# Substitutions in a minibinder against Regulator of nucleoside diphosphate kinase

The target is Regulator of nucleoside diphosphate kinase.

Target sequence: MTAPSITLTRLDVQRLERLIDSLDDTLPGVIALQTELDRADTLVGHDEVPADVVTMNSRVHCREESSGKDYHLTLVYPKDANADEGKISILAPVGSALLGLKVGQHIDWPAPGGKTLKLTLLEVESQPAQGGHFPE

Starting binder, the first template: SKILSDDEITDILIKIMIFAGHEKLTQKLVKLATANEENFRKMISALDEAMSLVKGKPEAFPALKEFRDKVKAAH

A model of the two together, with the target as the first chain:
């Protein structure tokens, strides 16, 4: 399966590159994040990013398709992670995979028993980049 | 102690992949997985199968392996 190119904001890339530089580059989460950043073919200003694309600090609504269970998650920097509040680290497996994802796209993992875990992005509920309808 | 269903085992795998690195949640999930011998066997079997299926994916395999190592260490 080919990894598609993604759109990221220049601000997110700058901040994420600083985060990566501050961490042990052998950590699996850092390796995964670097791979995601390397997939970015399009960099835009934060005010130009489509409203249906996940950015840092976006709140999203996802569905795990095999169970039908919904997740309301916020993609955050590691220091802000809080599972009780649905705040997931960019360094977590789902975290790095969410960055730059567009509504309707999904993240797949094979699962025991011949099942596929599919996490589908249903909505970007809030996006700090404000590609939408209000000044901030 | 409570015996975990197959759905609950799958739910634990999903939580590990979503919330990897969250130490308090991970410790709670380890406790559930090691609460009795049946949970341990089910969880290790599910982890081994999941890891085999995602081998080569840099984001998923290490998170599952780390959780499995913690479950084994706590048993």
């Amino acid at each position: 399966m080919t990894a598609p190119s993604i759109t990221l904001t220049r601000l997110d890339v700058q901040r994420l590159e600083r985060l990566i530089d501050s961490l042990d580059d052998t950590l699996p989460g850092v390796i995964a994040l670097q791979t995601e950043l390397d997939r970015a073919d399009t960099l835009v200003g934060h005010d130009e990013v489509p409203a249906d694309v996940v950015t840092m600090n976006s709140r999203v609504h996802c569905r795990e398709e095999s169970s039908g269970k919904d997740y309301h998650l916020t993609l955050v920097y590691p220091k802000d992670a809080n599972a009780d509040e649905g705040k997931i680290s960019i360094l977590a497996p789902v975290g790095s995979a969410l960055l730059g994802l567009k509504v309707g796209q999904h993240i797949d993992w094979p699962a025991p028993g011949g099942k596929t875990l599919k996490l589908t992005l249903l909505e970007v509920e809030s996006q700090p980049a404000q590609g939408g309808h209000f000044p901030e | 102690s409570k015996i975990l269903s197959d759905d609950e085992i799958t739910d634990i795998l999903i939580k590990i992949m979503i919330f990897a690195g969250h130490e308090k949640l991970t410790q709670k999930l380890v406790k559930l997985a090691t609460a009795n011998e049946e949970n341990f066997r089910k969880m290790i079997s599910a982890l081994d199968e999941a890891m085999s299926l995602v081998k080569g994916k840099p984001e998923a395999f290490p998170a599952l392996k780390e959780f499995r190592d913690k479950v084994k260490a706590a048993h």

All structures and effects on binding described here are predicted by computation, and none has been measured in a laboratory.

1. What does H22D do in a loop of the binder? The mutant is predicted to bind far better and becomes the template. His22 lies against the target's Asn82 and Ala83 and hydrogen-bonds to the Ala83 backbone. Asp22 gives up Asn82 but keeps the interactions with Ala83. Elsewhere, binder Phe19 reaches target Gly86 and binder Glu59 reaches target Ala32, while binder Ala20 leaves target Pro93. The shorter side chain may let the binder settle more favorably without sacrificing the hydrogen bond.

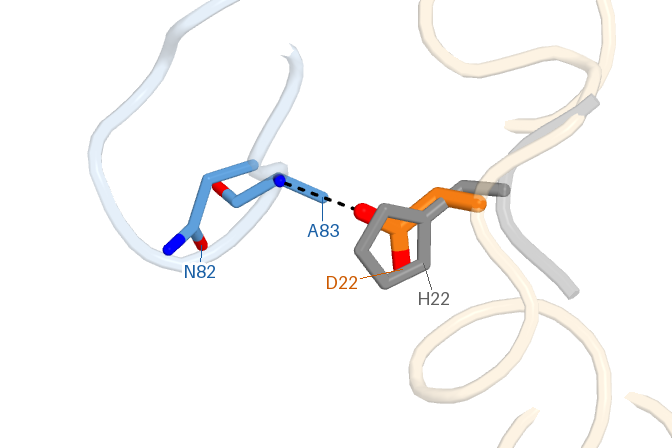
H22D beside target Asn82 and Ala83, with the old side chain in gray, the new one in orange and the target's residues in blue. In every panel, a dashed line is a polar contact in that particular model; the text counts only contacts that most of the models share.

2. How does I18L/K28R/E49D, spread over helices 1, 2 and 3, compare with the template? It ranks worse and is set aside. Leu18 keeps the contacts of Ile18 with target Tyr71, Leu73 and Val94 and adds Ile88. Arg28 forms a salt bridge with target Asp84, where Lys28 has no lasting partner. However, Asp49 loses the hydrogen bond from Glu49 to the backbone of target Gly113 and only grazes target Pro112, which binder Ala50 also leaves. These losses may outweigh the gains, though no substitution is tested alone.

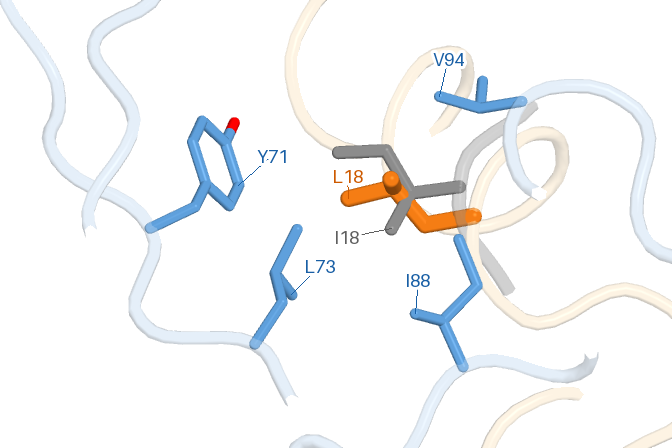
I18L with target Tyr71, Leu73, Ile88 and Val94.

3. What follows from L53Y in helix 3? The modelled interface deteriorates sharply, so Leu53 stays. The leucine rests on target Pro110 and Ala111, and the tyrosine extends that contact to Pro112 and Gly114. The added contacts do not explain the decline. One possibility is that a long, rigid ring with a polar tip fits this stretch of the target poorly.

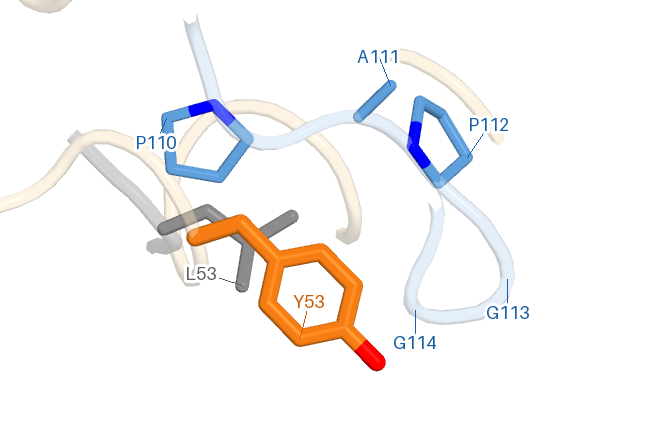
L53Y with the target segment from Pro110 to Gly114.

4. How does I18M/K57D/E59N fare? This mutant is expected to be a stronger binder, and all three substitutions enter the template. In helix 1, Met18 retains target Tyr71, Leu73 and Val94 and also reaches Ile88 and Leu119, a hydrophobic group suited to a flexible, nonpolar side chain. Asp57, in a loop, brushes target Trp109, whereas Lys57 makes no consistent contact. In helix 4, Asn59 keeps the contacts of Glu59 with target Ala32 and Pro93 and adds a hydrogen bond to the Leu91 backbone. Binder Phe19 loses target Leu73. Both the packing and the new bond could help, but their shares cannot be separated.

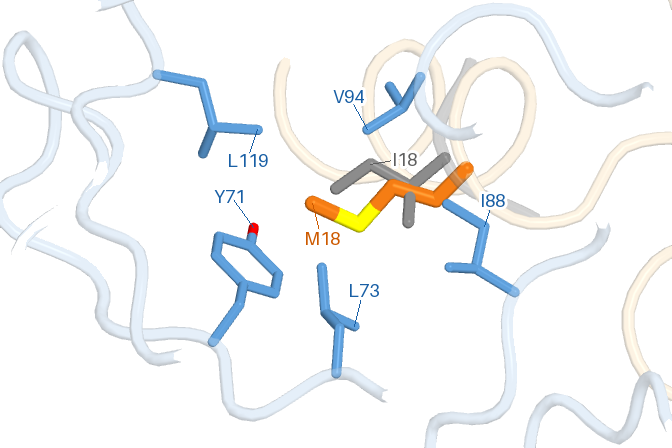
I18M among target Tyr71, Leu73, Ile88, Val94 and Leu119.

5. What is the effect of L53F? The mutant is predicted to bind worse, and the template is unchanged. Phe53 touches target Pro110 and Ala111 just as Leu53 does, so the contacts offer no explanation. Since phenylalanine lacks tyrosine's hydroxyl and still falls behind, the aromatic ring itself seems less suitable here than leucine's branched chain.

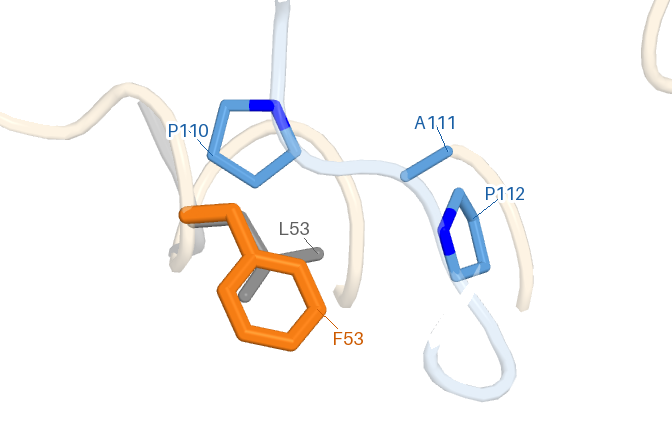
L53F with target Pro110, Ala111 and Pro112.

6. What happens with M18N in helix 1? A much weaker binder is expected, and Met18 is retained. Asn18 still meets target Ile88 and Val94 but loses Tyr71, Leu73 and Leu119. Its neighbors shift too: binder Met17 leaves target Trp109, and binder Ile14 trades target Glu64 and Leu117 for Tyr71 and Trp109. A likely cost is placing an amide among hydrophobic side chains, where it sheds water without finding hydrogen-bond partners.

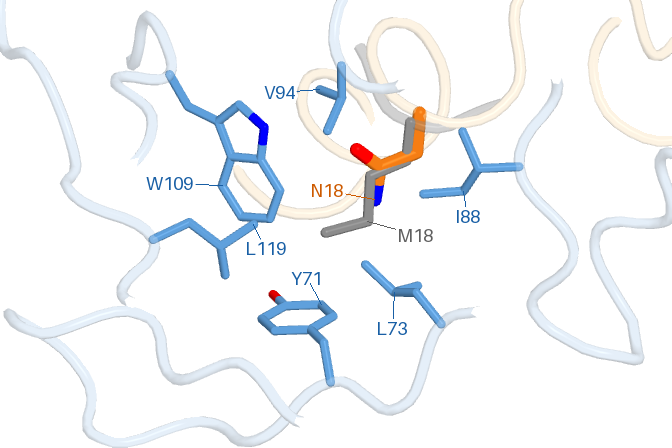
M18N with target Tyr71, Leu73, Ile88, Val94, Trp109 and Leu119.

7. Where does P62S, in helix 4, rank? It ranks better and is carried forward. Ser62 sits against target Pro28 as Pro62 does. Binder Asn59 now touches that proline too, while binder Pro58 parts from target Ile31. These small shifts give no clear cause, although releasing proline's constraint on the backbone may let the helix lie more comfortably against the target.

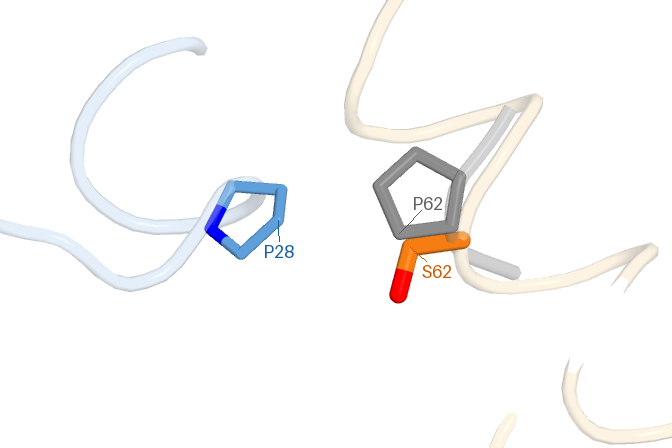
P62S next to target Pro28.

8. Does L13Q in helix 1 alter the prediction? The ranking is about the same, and the template keeps Leu13. The leucine contacts target Pro112, whereas the glutamine contacts target Leu117. One contact may compensate for the other, and this position appears to tolerate a polar side chain.

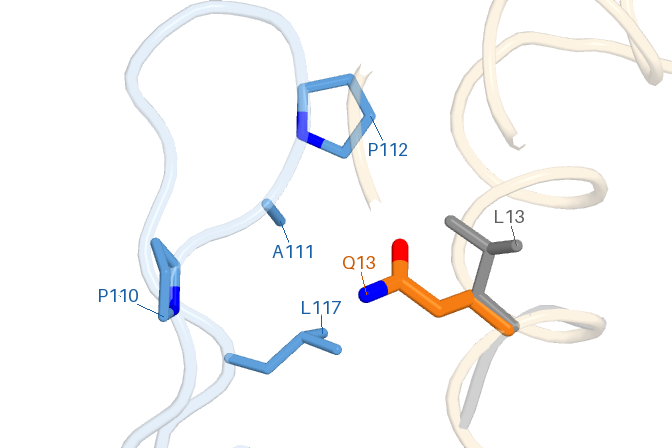
L13Q with target Pro110, Ala111, Pro112 and Leu117.

9. What comes of M18A/V54L, in helices 1 and 3? Predicted binding is essentially unchanged, and neither substitution is adopted. Of the target residues around Met18, Ala18 reaches only Val94. Leu54 keeps the contact of Val54 with target Pro110 and adds Trp109. Binder Asp7, Thr10 and Ile14 pick up target Ser67, Glu64 and Tyr71, respectively, while binder Ser62 loses target Pro28. The gains may offset the lost packing. Set beside M18N, the result also suggests that polarity costs more than small size at position 18, though V54L clouds the comparison.

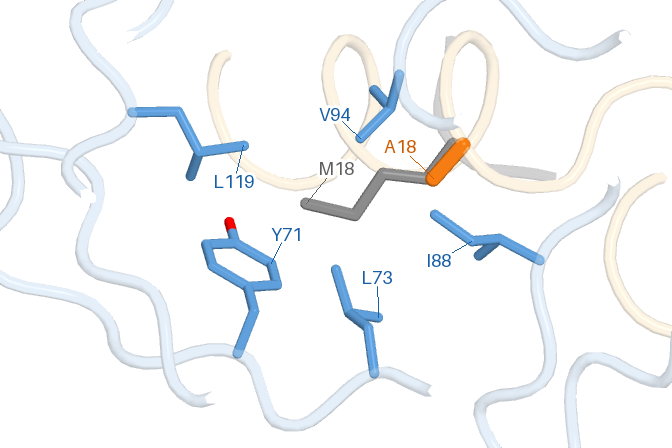
M18A with target Tyr71, Leu73, Ile88, Val94 and Leu119.

10. How does the interface respond to K24S/E49W, in helices 2 and 3? It deteriorates in the model, so the template stands. Ser24 lacks the salt bridge that Lys24 makes with target Asp84. Trp49 stays against target Pro112 but loses the glutamate's hydrogen bond to the Gly113 backbone. Binder Ala50 and Leu53 also lose target Pro112 and Ala111, respectively. Either missing polar interaction, or the looser packing of helix 3, could be responsible.

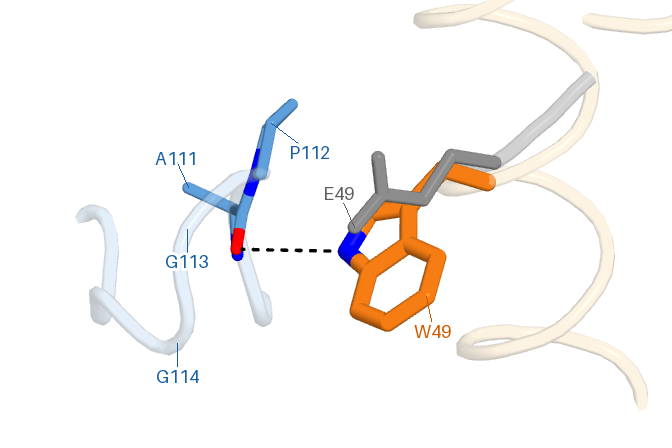
E49W with target Ala111, Pro112, Gly113 and Gly114.

11. What is predicted for M18Q/L53V? This mutant ranks far worse and is dropped. Gln18 preserves methionine's contacts with target Tyr71, Leu73, Ile88 and Val94, missing only Leu119. The shorter Val53 holds target Pro110 but not Ala111, and binder Ala50 comes away from target Pro112. An amide in hydrophobic surroundings is again a plausible liability, as in M18N, but the reduced reach of valine may also contribute.

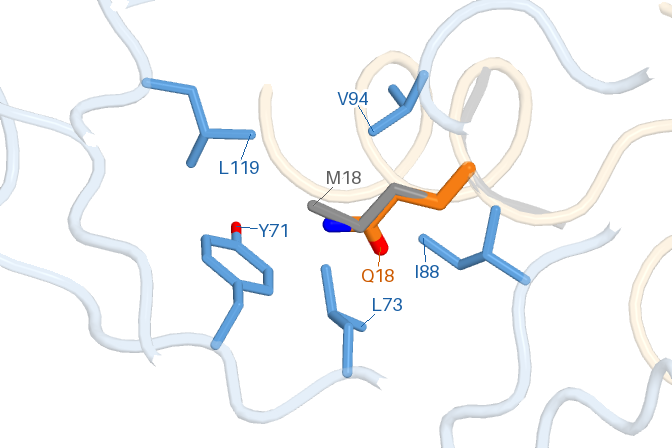
M18Q among target Tyr71, Leu73, Ile88, Val94 and Leu119.

12. How does M17L/A50M, in helices 1 and 3, compare? It is predicted to bind better and becomes the template. Like Met17, Leu17 lies against target Pro93 and Trp109 and makes a backbone-to-backbone hydrogen bond with Val94. Met50 contacts target Pro112 as Ala50 does, and binder Ile14 loses target Glu64. With no new partners, the contacts leave the gain unexplained. Either side chain might fill the available space more snugly.

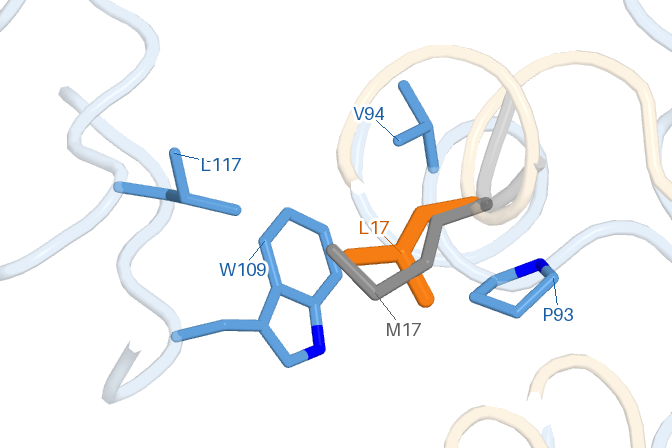
M17L with target Pro93, Val94, Trp109 and Leu117.

13. What does N59S do in helix 4? The mutant ranks about level with the template, which keeps Asn59. The asparagine touches target Pro28, Ala32 and Pro93 and hydrogen-bonds to the backbones of Gly29 and Leu91. Serine only skims this surface. Those bonds therefore seem to bring little net benefit, perhaps because they replace similar bonds to water, which cautions against crediting Asn59 for the gain in mutant 4.

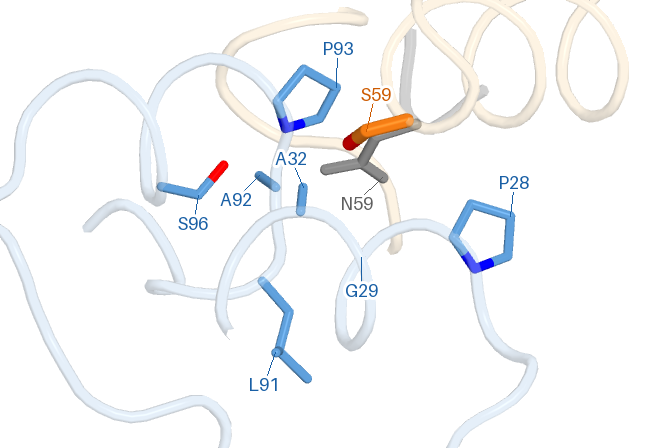
N59S with target Pro28, Gly29, Ala32, Leu91, Ala92, Pro93 and Ser96.

14. What about the combination K24E/L25F/N59S? Little change in binding is expected, and it is not carried forward. In helix 2, Glu24 loses the lysine's salt bridge with target Asp84, while Phe25 takes over the contact of Leu25 with target Ala83. Ser59 again makes only glancing contacts. Binder Lys28 now pairs with target Asp84, and binder Ile14 gains target Trp109. The replacement salt bridge may cover for the loss of Lys24, something that does not occur in mutant 10.

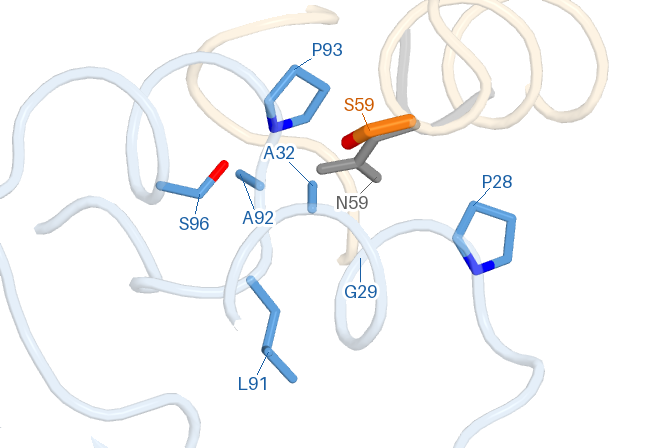
N59S, as part of K24E/L25F/N59S, with target Pro28, Gly29, Ala32, Leu91, Ala92, Pro93 and Ser96.

15. How does E49T in helix 3 fare? The modelled interface holds roughly steady, and Glu49 stays. Thr49 loses the hydrogen bond to the backbone of target Gly113 but remains against Pro112, so the bond appears dispensable. The mutants carrying Asp49 or Trp49 also lose the contact between binder residue 50 and target Pro112. That loss, or their other substitutions, may account better for their decline.

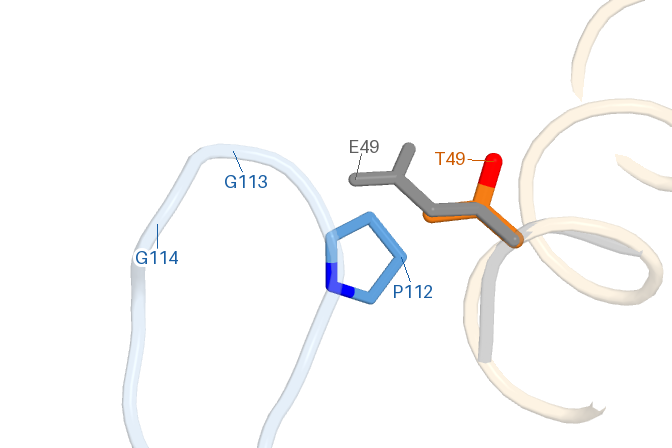
E49T with target Pro112, Gly113 and Gly114.

16. What results from I14W in helix 1? The mutant is predicted to bind about as well as the template and does not replace it. Ile14 contacts only target Leu117. Trp14 also spreads across target Glu64, Tyr71, Val94, Trp109 and Leu119 and hydrogen-bonds to Tyr71. The contacts do not explain why this brings no gain, although the cost of accommodating the large ring may cancel the benefit.

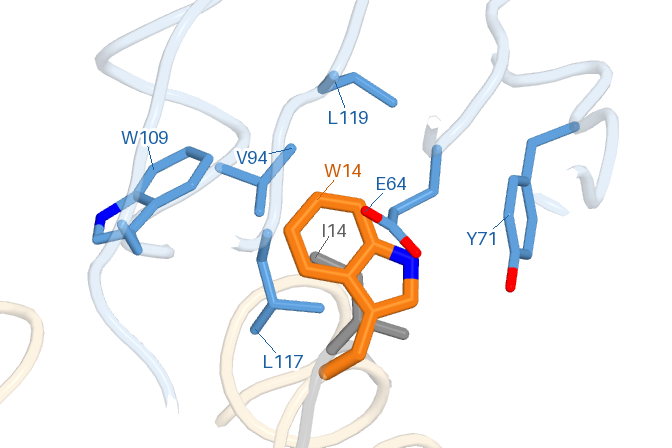
I14W with target Glu64, Tyr71, Val94, Trp109, Leu117 and Leu119.

The best design overall is mutant 12, which differs from the start by M17L/I18M/H22D/A50M/K57D/E59N/P62S. It is predicted to bind far better than the starting binder, and its interface is modelled with confidence.

Its sequence is: SKILSDDEITDILIKILMFAGDEKLTQKLVKLATANEENFRKMISALDEMMSLVKGDPNAFSALKEFRDKVKAAH

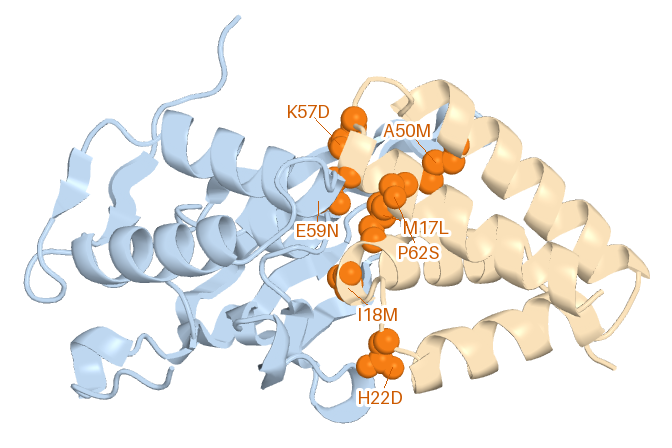
The whole final complex, with the target in pale blue, the binder in pale orange and the side chains that differ from the start as orange spheres.

For this target, the predictions favor a nonpolar center on the binder's helix 1. Met18 lies among target Tyr71, Leu73, Ile88, Val94 and Leu119. It is flanked by binder Phe19, against target Ala83, Gly86 and Ile88, and by binder Leu17, against target Pro93 and Trp109 with a backbone hydrogen bond to Val94. On helix 3, binder Met50, Leu53 and Val54 cover the target from Pro110 to Pro112, and leucine is the preferred residue among those tried at position 53.

Around this center, the predictions favor small polar residues at two binder positions, each supported by a single substitution: Asp22, bonded to the backbone of target Ala83, and Ser62, beside target Pro28. A lysine on helix 2 within reach of target Asp84 may also help. Binder Asp57 hydrogen-bonds to target Trp109 in the final model, but its contribution is not isolated.

The changes to avoid, according to the predictions, are polar amides at binder position 18 and aromatic rings at position 53. Binder positions 13, 14, 49 and 59 accept glutamine, tryptophan, threonine and serine, respectively, with little effect, so an extra contact or hydrogen bond is not by itself a reason to expect stronger binding.